Target, the phage gp6-like head-tail connector protein: MVVTLKEAKQYLRVDSSDEDESIVQFMCTAECLILDVSRRSAEELEAYEDIVRTAELYAIAYLYEHREEANHRAMTETLKYLLFSVRKEAF

Starting nanobody, numbered sequentially along its chain: EVQLLESGGGEVQPGGSLRLSCAASGFTFRYDFMSWYRQAPGKQREWVSTITASGITYYAESVKGRFTISRDNAKNTLYLQMSSLRAEDTAVYYCAKLEFPDLRSSYSGPLKFYWGQGTLVTVKP

A model of the two together, with the target as the first chain:
């Protein structure tokens, strides 16, 4: 996807490698969710870099701050909103 | 059902190399990110490496530059190439897959991992 581990850590203001496992997990979860919500391939999403970056960083930060919660509905609804203009229509 | 089957472990001298494999079934392998974890005796299971569905790789600092994660989507197989092995790399290595949240539900539950049985890597002192 478009967000790197370094970029995610800068966004979260994390200076060490102690949380790299969790942050990578959140990055991978965000990627899977964005692919699912947008109904696009990673290649197709290259054309929408700015929107995808916003959605990735949002999801990563949400998971980082809410990792103990059992319900991520607010995150997925927000992702649908952020990715509305990118979403591939189904016929 | 999800099944993950590790192989390729064994005994090796310090500085040696091993290649681990993980045969995956029961899910659409090419859509998922995959990870390796390890657990040394008396220690907690620790993250080693992750590869995304698109092939982007991430490594724990302790293995960066020595280990290479890869995948073969045609064979539904995850690999870990280990080189420059050290005594502290001695552990049982596990292949892992994360279950994705259900986007159609208002409740997704905590994130869950599926784990293989593990394969033992021993680096002799």
């Amino acid at each position: 996807m478009v967000v790197t581990l370094k970029e995610a850590k800068q966004y979260l203001r994390v200076d060490s490698s102690d949380e790299d496992e969790s942050i990578v997990q959140f990055m991978c979860t965000a990627e899977c969710l964005i692919l699912d919500v947008s109904r696009r391939s990673a290649e197709e999403l290259e054309a929408y870099e700015d929107i995808v970056r916003t959605a990735e960083l949002y999801a990563i930060a949400y998971l980082y701050e809410h990792r103990e919660e059992a319900n991520h509905r607010a995150m997925t609804e927000t992702l649908k909103y952020l990715l509305f203009s990118v979403r591939k229509e189904a016929f | 059902e999800v099944q993950l089957l590790e192989s390729g472990g064994g005994e090796v001298q310090p500085g040696g190399s091993l290649r681990l494999s993980c045969a995956a079934s029961g899910f659409t392998f090419r859509y998922d990110f995959m990870s390796w974890y390890r657990q040394a005796p008396g220690k907690q299971r620790e993250w080693v490496s992750t590869i995304t569905a698109s092939g982007i790789t991430y490594y724990a600092e302790s293995v960066k530059g020595r280990f290479t994660i890869s995948r073969d989507n045609a064979k539904n197989t995850l690999y870990l190439q280990m080189s420059s092995l050290r005594a502290e790399d001695t552990a049982v290595y596990y292949c892992a897959k994360l279950e994705f949240p259900d986007l159609r539900s208002s409740y997704s539950g905590p994130l869950k991992f599926y784990w293989g049985q593990g394969t033992l890597v021993t680096v002799k002192p």

All structures and outcomes here are computed predictions, untested by experiment.

## Trial 1: position 58

The edit is threonine in place of Tyr58, a CDR2 residue lying against the target's Leu5, Val24 and Met27. Predicted affinity falls sharply. No reliable binding pose emerges, perhaps because short, polar threonine covers this hydrophobic patch poorly.

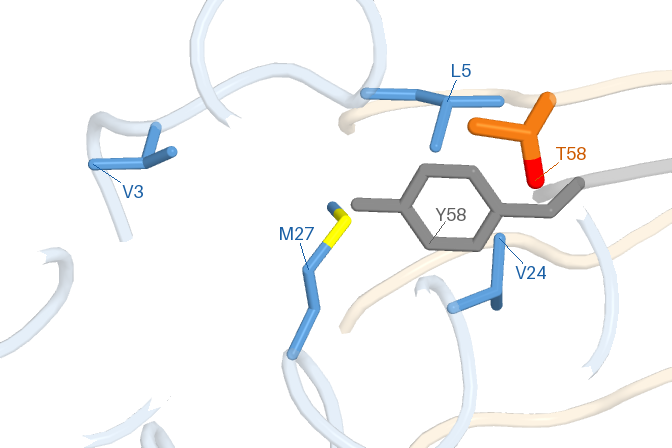
Threonine (orange) in place of Tyr58 (gray), with target Val3, Leu5, Val24 and Met27 (blue). In every panel, a dashed line is a polar contact in that particular model; the description keeps to bonds found in a majority of the models.

## Trial 2: positions 56, 58 and 100

Valine goes in place of Ile56, methionine in place of Tyr58, and tyrosine in place of CDR3's Phe100. The old residues respectively graze target Met1, cover the Leu5 patch and touch Cys32. Predicted affinity holds level, and the starting design stays. Methionine keeps tyrosine's partners, suggesting a long nonpolar chain can serve here. Tyr100 still meets target Cys32, while Val56 has no lasting contact.

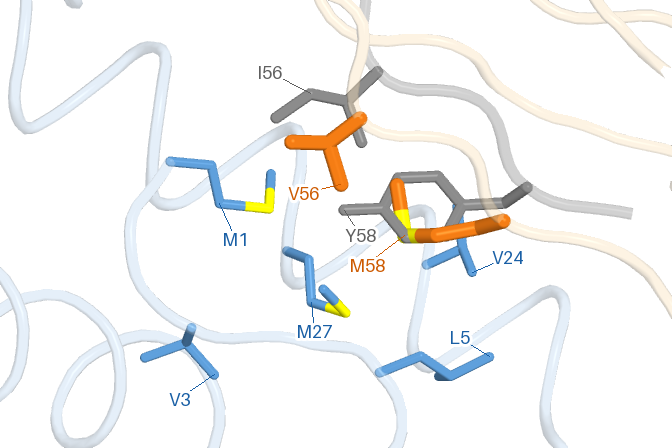
Methionine in place of Tyr58 and valine in place of Ile56, with target Met1, Leu5, Val24 and Met27.

## Trial 3: position 53

Isoleucine goes in place of CDR2's Ala53, which has no consistent target contact. The result is a better predicted binder and becomes the best design so far. Ile53 rests against target Glu31, probably reaching surface that alanine cannot.

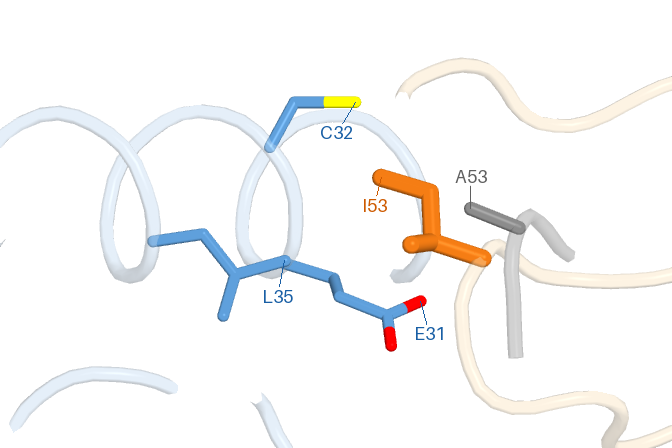
Isoleucine in place of Ala53, with target Glu31, Cys32 and Leu35.

## Trial 4: position 58

Leucine is tried in place of Tyr58, which covers target Leu5, Val24 and Met27. This design is expected to be a much weaker binder. It cannot be placed confidently on the target, suggesting that shape matters here as well as hydrophobicity.

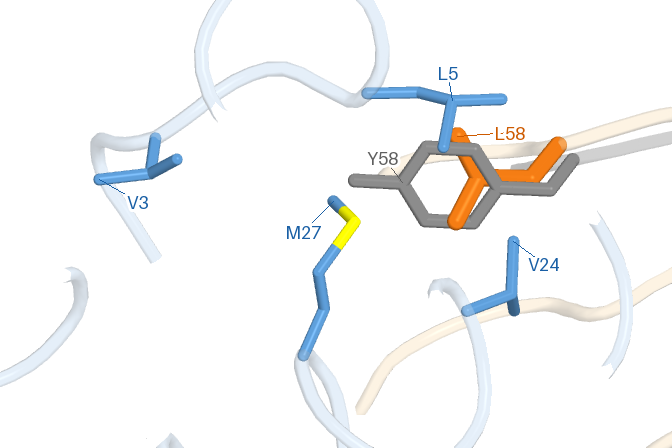
Leucine in place of Tyr58, with target Leu5, Val24 and Met27.

## Trial 5: positions 54, 58 and 106

The edits are threonine in place of CDR2's Ser54, leucine in place of Tyr58, and tyrosine in place of CDR3's Ser106. Ser54 brushes target Met1 and Glu31, Tyr58 covers the hydrophobic patch, and Ser106 skims target Asn71 and Arg73. Predicted affinity falls.

Thr54 hydrogen-bonds to target Glu31 and Met1's backbone, and Tyr106 lies against target Arg73, Thr76 and Glu77. However, Leu58, Phe33 and Ile53 lose target Leu5, Cys32 and Glu31 respectively, which may outweigh those gains.

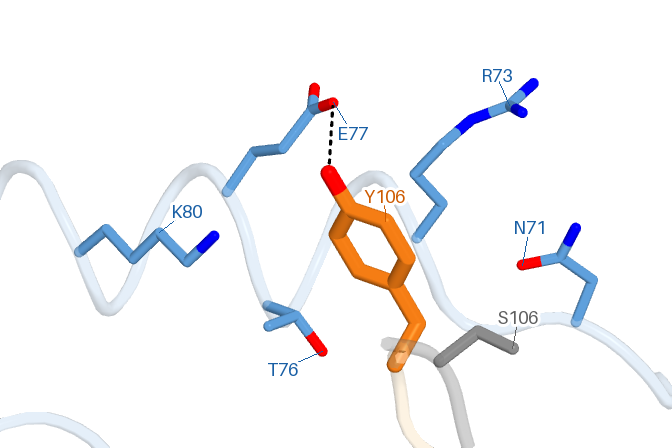
Tyrosine in place of Ser106, with target Asn71, Arg73, Thr76 and Glu77.

## Trial 6: position 56

Phenylalanine goes in place of Ile56, which just reaches target Met1. Predicted affinity is essentially unchanged, so isoleucine stays. The ring meets Met1 more fully, but this chain-end contact apparently adds little.

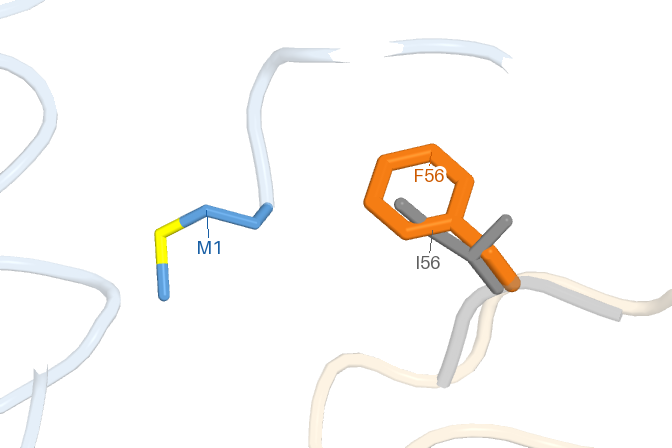
Phenylalanine in place of Ile56, with target Met1.

## Trial 7: position 33

In CDR1, methionine goes in place of Phe33, whose ring sits on target Cys28 and Cys32. The variant is a far poorer predicted binder. With no dependable pose to inspect, one can only infer that this helical surface prefers a rigid ring to a flexible chain.

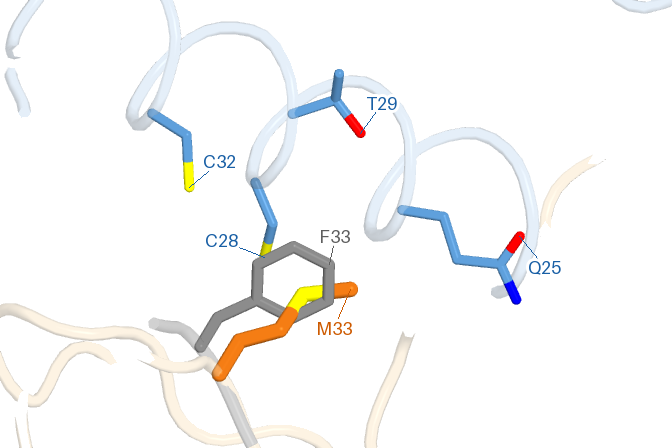
Methionine in place of Phe33, with target Gln25, Cys28, Thr29 and Cys32.

## Trial 8: position 108

The edit is glycine in place of CDR3's Ser108, which lightly touches target Ala70. Predicted affinity stays about the same, and serine remains. Glycine only grazes target Ala70 and Asn71, so neither residue seems to contribute much.

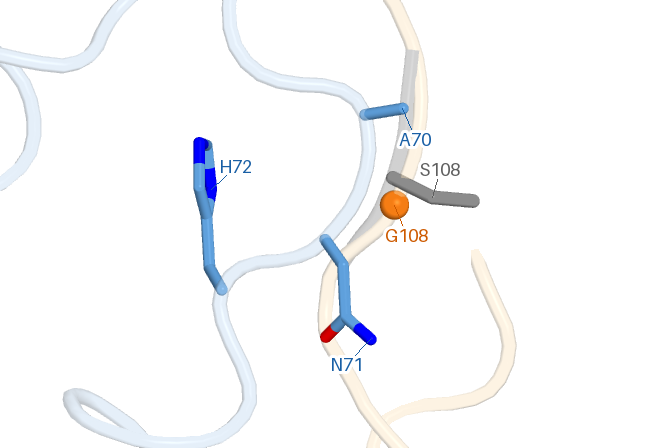
Glycine in place of Ser108, with target Ala70, Asn71 and His72.

## Trial 9: position 52

Valine goes in place of CDR2's Thr52, in marginal contact with target Cys28 and Glu31. Predicted affinity falls steeply. No convincing complex forms. Valine resembles threonine in shape but lacks its hydroxyl, so a polar group probably matters beside the glutamate.

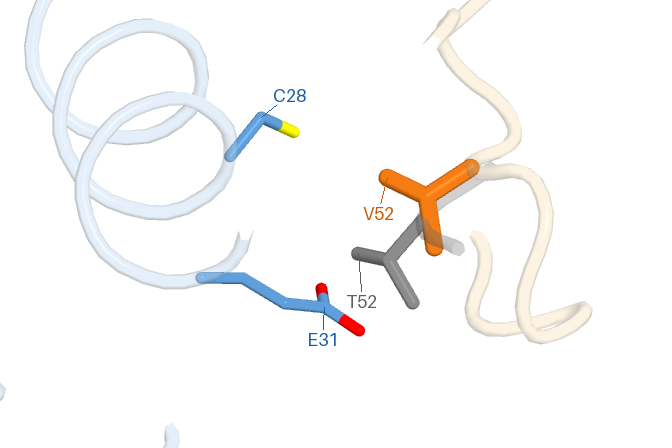
Valine in place of Thr52, with target Cys28 and Glu31.

## Trial 10: positions 53, 104 and 111

Alanine returns in place of Ile53, with glycine in place of Arg104 and proline in place of Leu111, both in CDR3. Ile53 touches target Glu31, Leu111 meets target Gln25, and Arg104 has no regular partner. The design is a comparable predicted binder and is not kept.

None of the new residues holds a contact, and binder Leu98 takes over from Phe113 against target Gln25. The contacts do not explain why losing Ile53 costs nothing here.

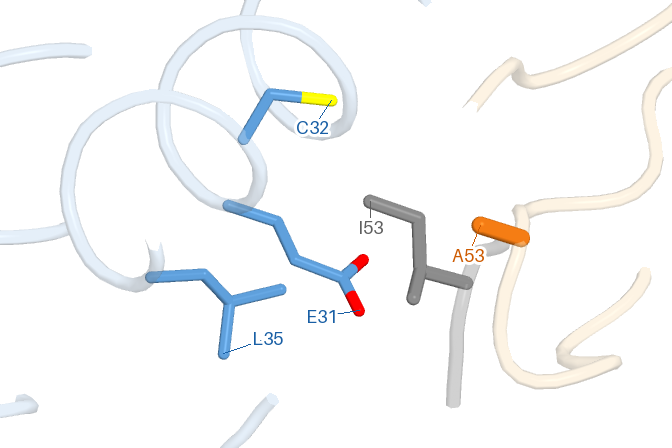
Alanine in place of Ile53, with target Glu31, Cys32 and Leu35.

## Trial 11: position 52

Serine goes in place of Thr52, which skims target Cys28 and Glu31. Predicted affinity rises greatly, making this the best design so far. Ser52 hydrogen-bonds to target Glu31, Ile53 trades its packing there for a backbone hydrogen bond, and Ile56 settles onto target Met1. Removing threonine's methyl probably lets both hydroxyl and backbone approach the carboxylate.

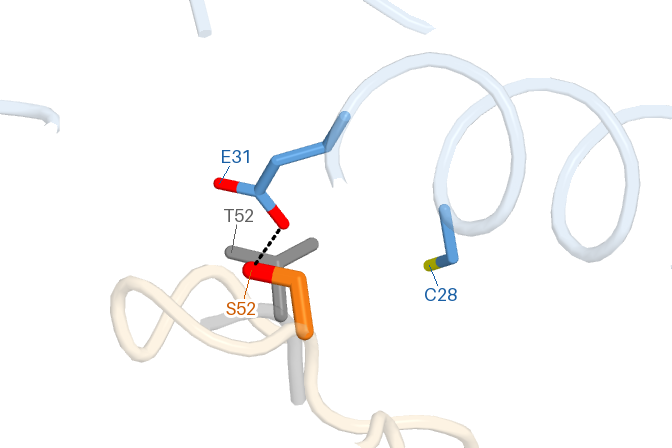
Serine in place of Thr52, with target Cys28 and Glu31.

## Trial 12: position 56

Threonine is tried in place of Ile56, now resting on target Met1. Predicted affinity hardly moves, and isoleucine is retained. The Met1 contact fades while binder Leu103 picks up target Leu33, again suggesting that position 56 is tolerant.

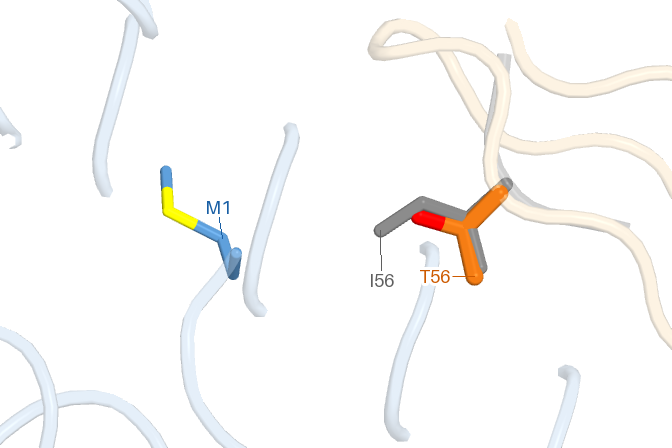
Threonine in place of Ile56, with target Met1.

## Trial 13: position 54

Histidine goes in place of Ser54, a hydrogen-bond partner of target Glu31. A weaker binder is expected. His54 reaches target Met1 and Ala42, but binder positions 52, 53 and 54 all lose their bonds to Glu31. The bulky ring may push the loop out of position.

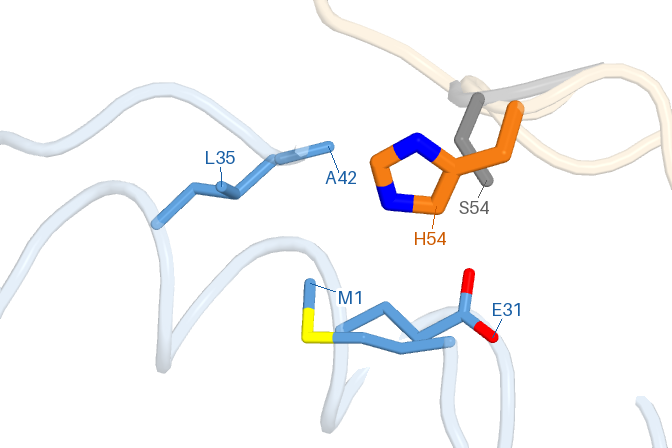
Histidine in place of Ser54, with target Met1, Glu31, Leu35 and Ala42.

## Trial 14: positions 52, 103 and 109

Threonine returns in place of Ser52, while CDR3 takes phenylalanine in place of Leu103 and leucine in place of Gly109. Ser52 bonds to target Glu31, Leu103 contacts target Val37 and Thr76, and Gly109 brushes target Ala70. Predicted affinity falls a long way.

The Glu31 bonds from positions 52 and 53 vanish, Phe103 meets target Leu33 instead, and Leu109 finds no stable partner. Trial 11 makes threonine a likely cause, though the other edits may contribute.

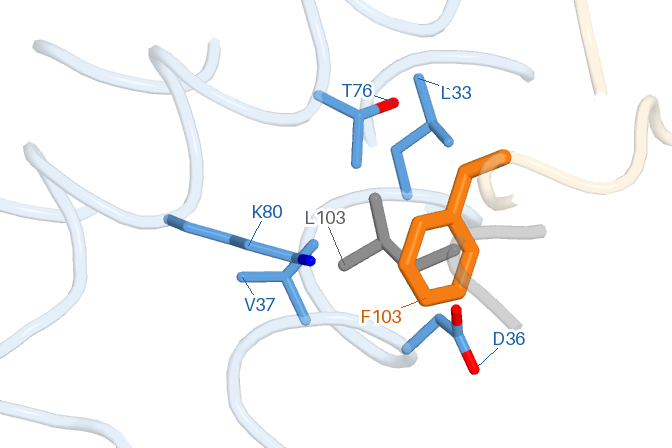
Phenylalanine in place of Leu103, with target Leu33, Asp36, Val37 and Thr76.

## Trial 15: positions 33, 53 and 58

Leucine goes in place of both Phe33 and Ile53, and phenylalanine in place of Tyr58. On the target, the first touches Cys28, the second Glu31, Cys32 and Leu35, and the third Cys28 and the hydrophobic patch. This is a poorer predicted binder. Leu33 keeps its contact, but Leu53 loses target Leu35 and Phe58 loses target Cys28. Looser packing may be responsible, though no edit is isolated.

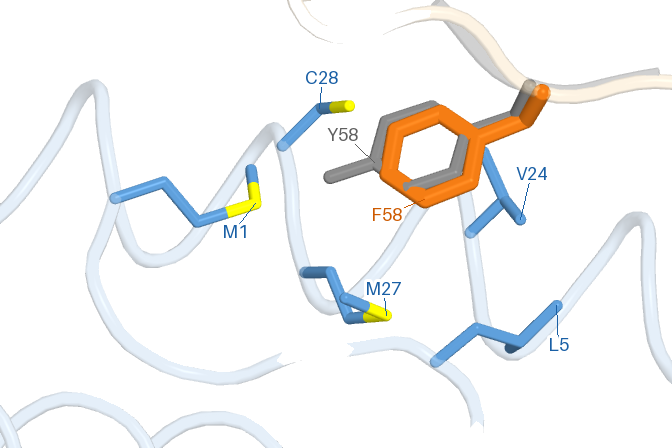
Phenylalanine in place of Tyr58, with target Leu5, Val24, Met27 and Cys28.

## Trial 16: position 52

The edit is asparagine in place of Ser52, which hydrogen-bonds to target Glu31. Predicted affinity falls. Asparagine also makes that bond, but Ile53 loses its backbone bond and its contact with target Cys32, and Ile56 leaves target Met1. The longer side chain probably holds the loop farther out.

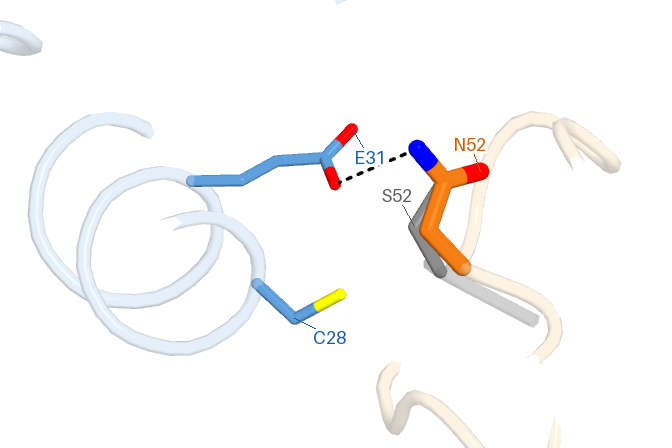
Asparagine in place of Ser52, with target Cys28 and Glu31.

## Trial 17: position 58

Alanine goes in place of Tyr58, which spans target Leu5, Val24, Met27 and Cys28. The design is expected to be a weaker binder. Ala58 retains only Leu5 and Val24, the pose shifts, and framework Tyr37 loses its hydrogen bond to target Gln25. Tyrosine's reach likely helps seat the whole nanobody.

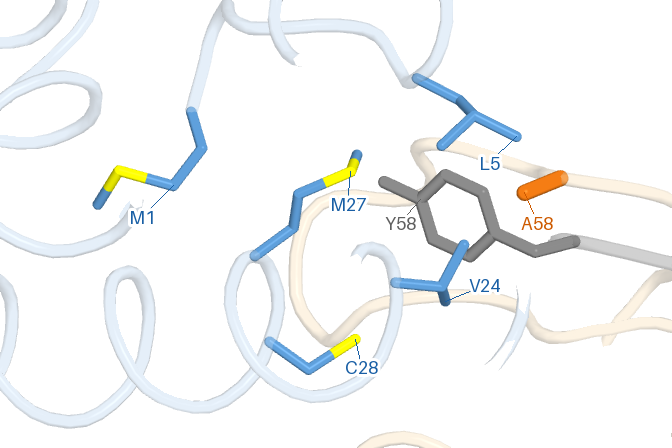
Alanine in place of Tyr58, with target Leu5, Val24, Met27 and Cys28.

## Trial 18: positions 53, 100 and 108

The edits are phenylalanine in place of Ile53, valine in place of Phe100, and leucine in place of Ser108. Ile53 contacts target Glu31, Cys32 and Leu35; Phe100 touches target Thr29, Leu33 and Leu63; Ser108 grazes target Ala70. Predicted affinity rises, and all three edits are kept.

Phe53 retains the backbone bond and target Leu35, Val100 fits against target Thr29, Cys32 and Leu33, and Leu108 reaches target His72 and Thr76. Binder Tyr31 also gains target Cys32, Leu35 and Asp36. Broader packing plausibly helps, but no single edit can take the credit.

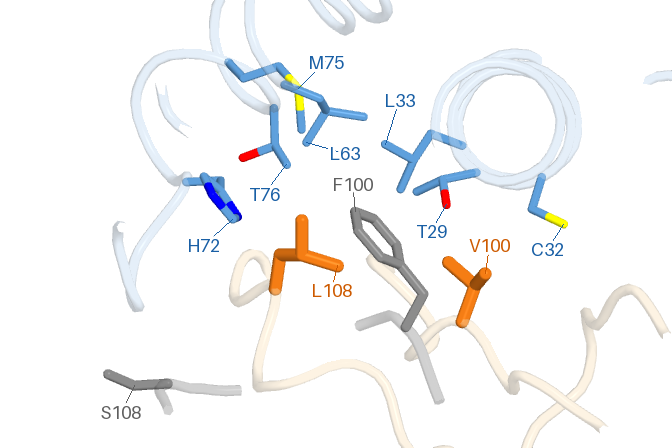
Valine in place of Phe100 and leucine in place of Ser108, with target Thr29, Cys32, Leu33, His72 and Thr76.

## What the target wants

The overall best design, from trial 18, differs from the start by Ser52, Phe53, Val100 and Leu108. It has a confidently modelled interface and is expected to be a much stronger binder.

Final sequence: EVQLLESGGGEVQPGGSLRLSCAASGFTFRYDFMSWYRQAPGKQREWVSTISFSGITYYAESVKGRFTISRDNAKNTLYLQMSSLRAEDTAVYYCAKLEVPDLRSSYLGPLKFYWGQGTLVTVKP

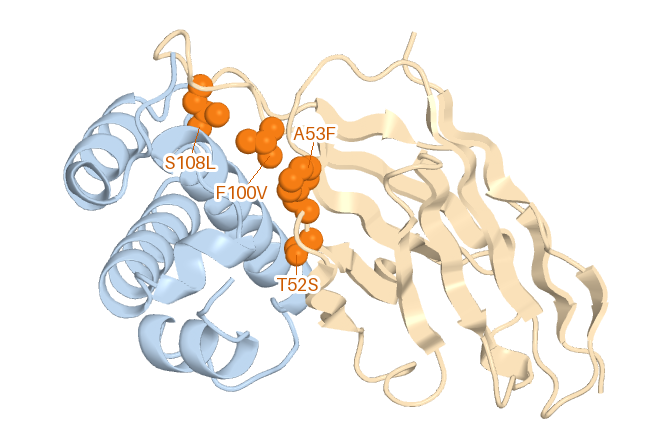
The final complex, with the target pale blue, the binder pale orange and side chains that differ from the start as orange spheres.

The predictions favor a CDR2 that hydrogen-bonds to target Glu31 through serines at 52 and 54 and the backbone at 53. They also favor Tyr58 across target Leu5, Val24 and Met27, with methionine a possible substitute, and Phe33 over target Cys28. Framework Tyr37 and Trp47, never edited, engage the same helix around target Glu21. Hydrophobic side chains at binder positions 53, 100 and 108 are favored as a set, while 56 is permissive.

The predictions argue against threonine, valine or asparagine at 52, histidine at 54, methionine at 33, and threonine, leucine or alanine at 58.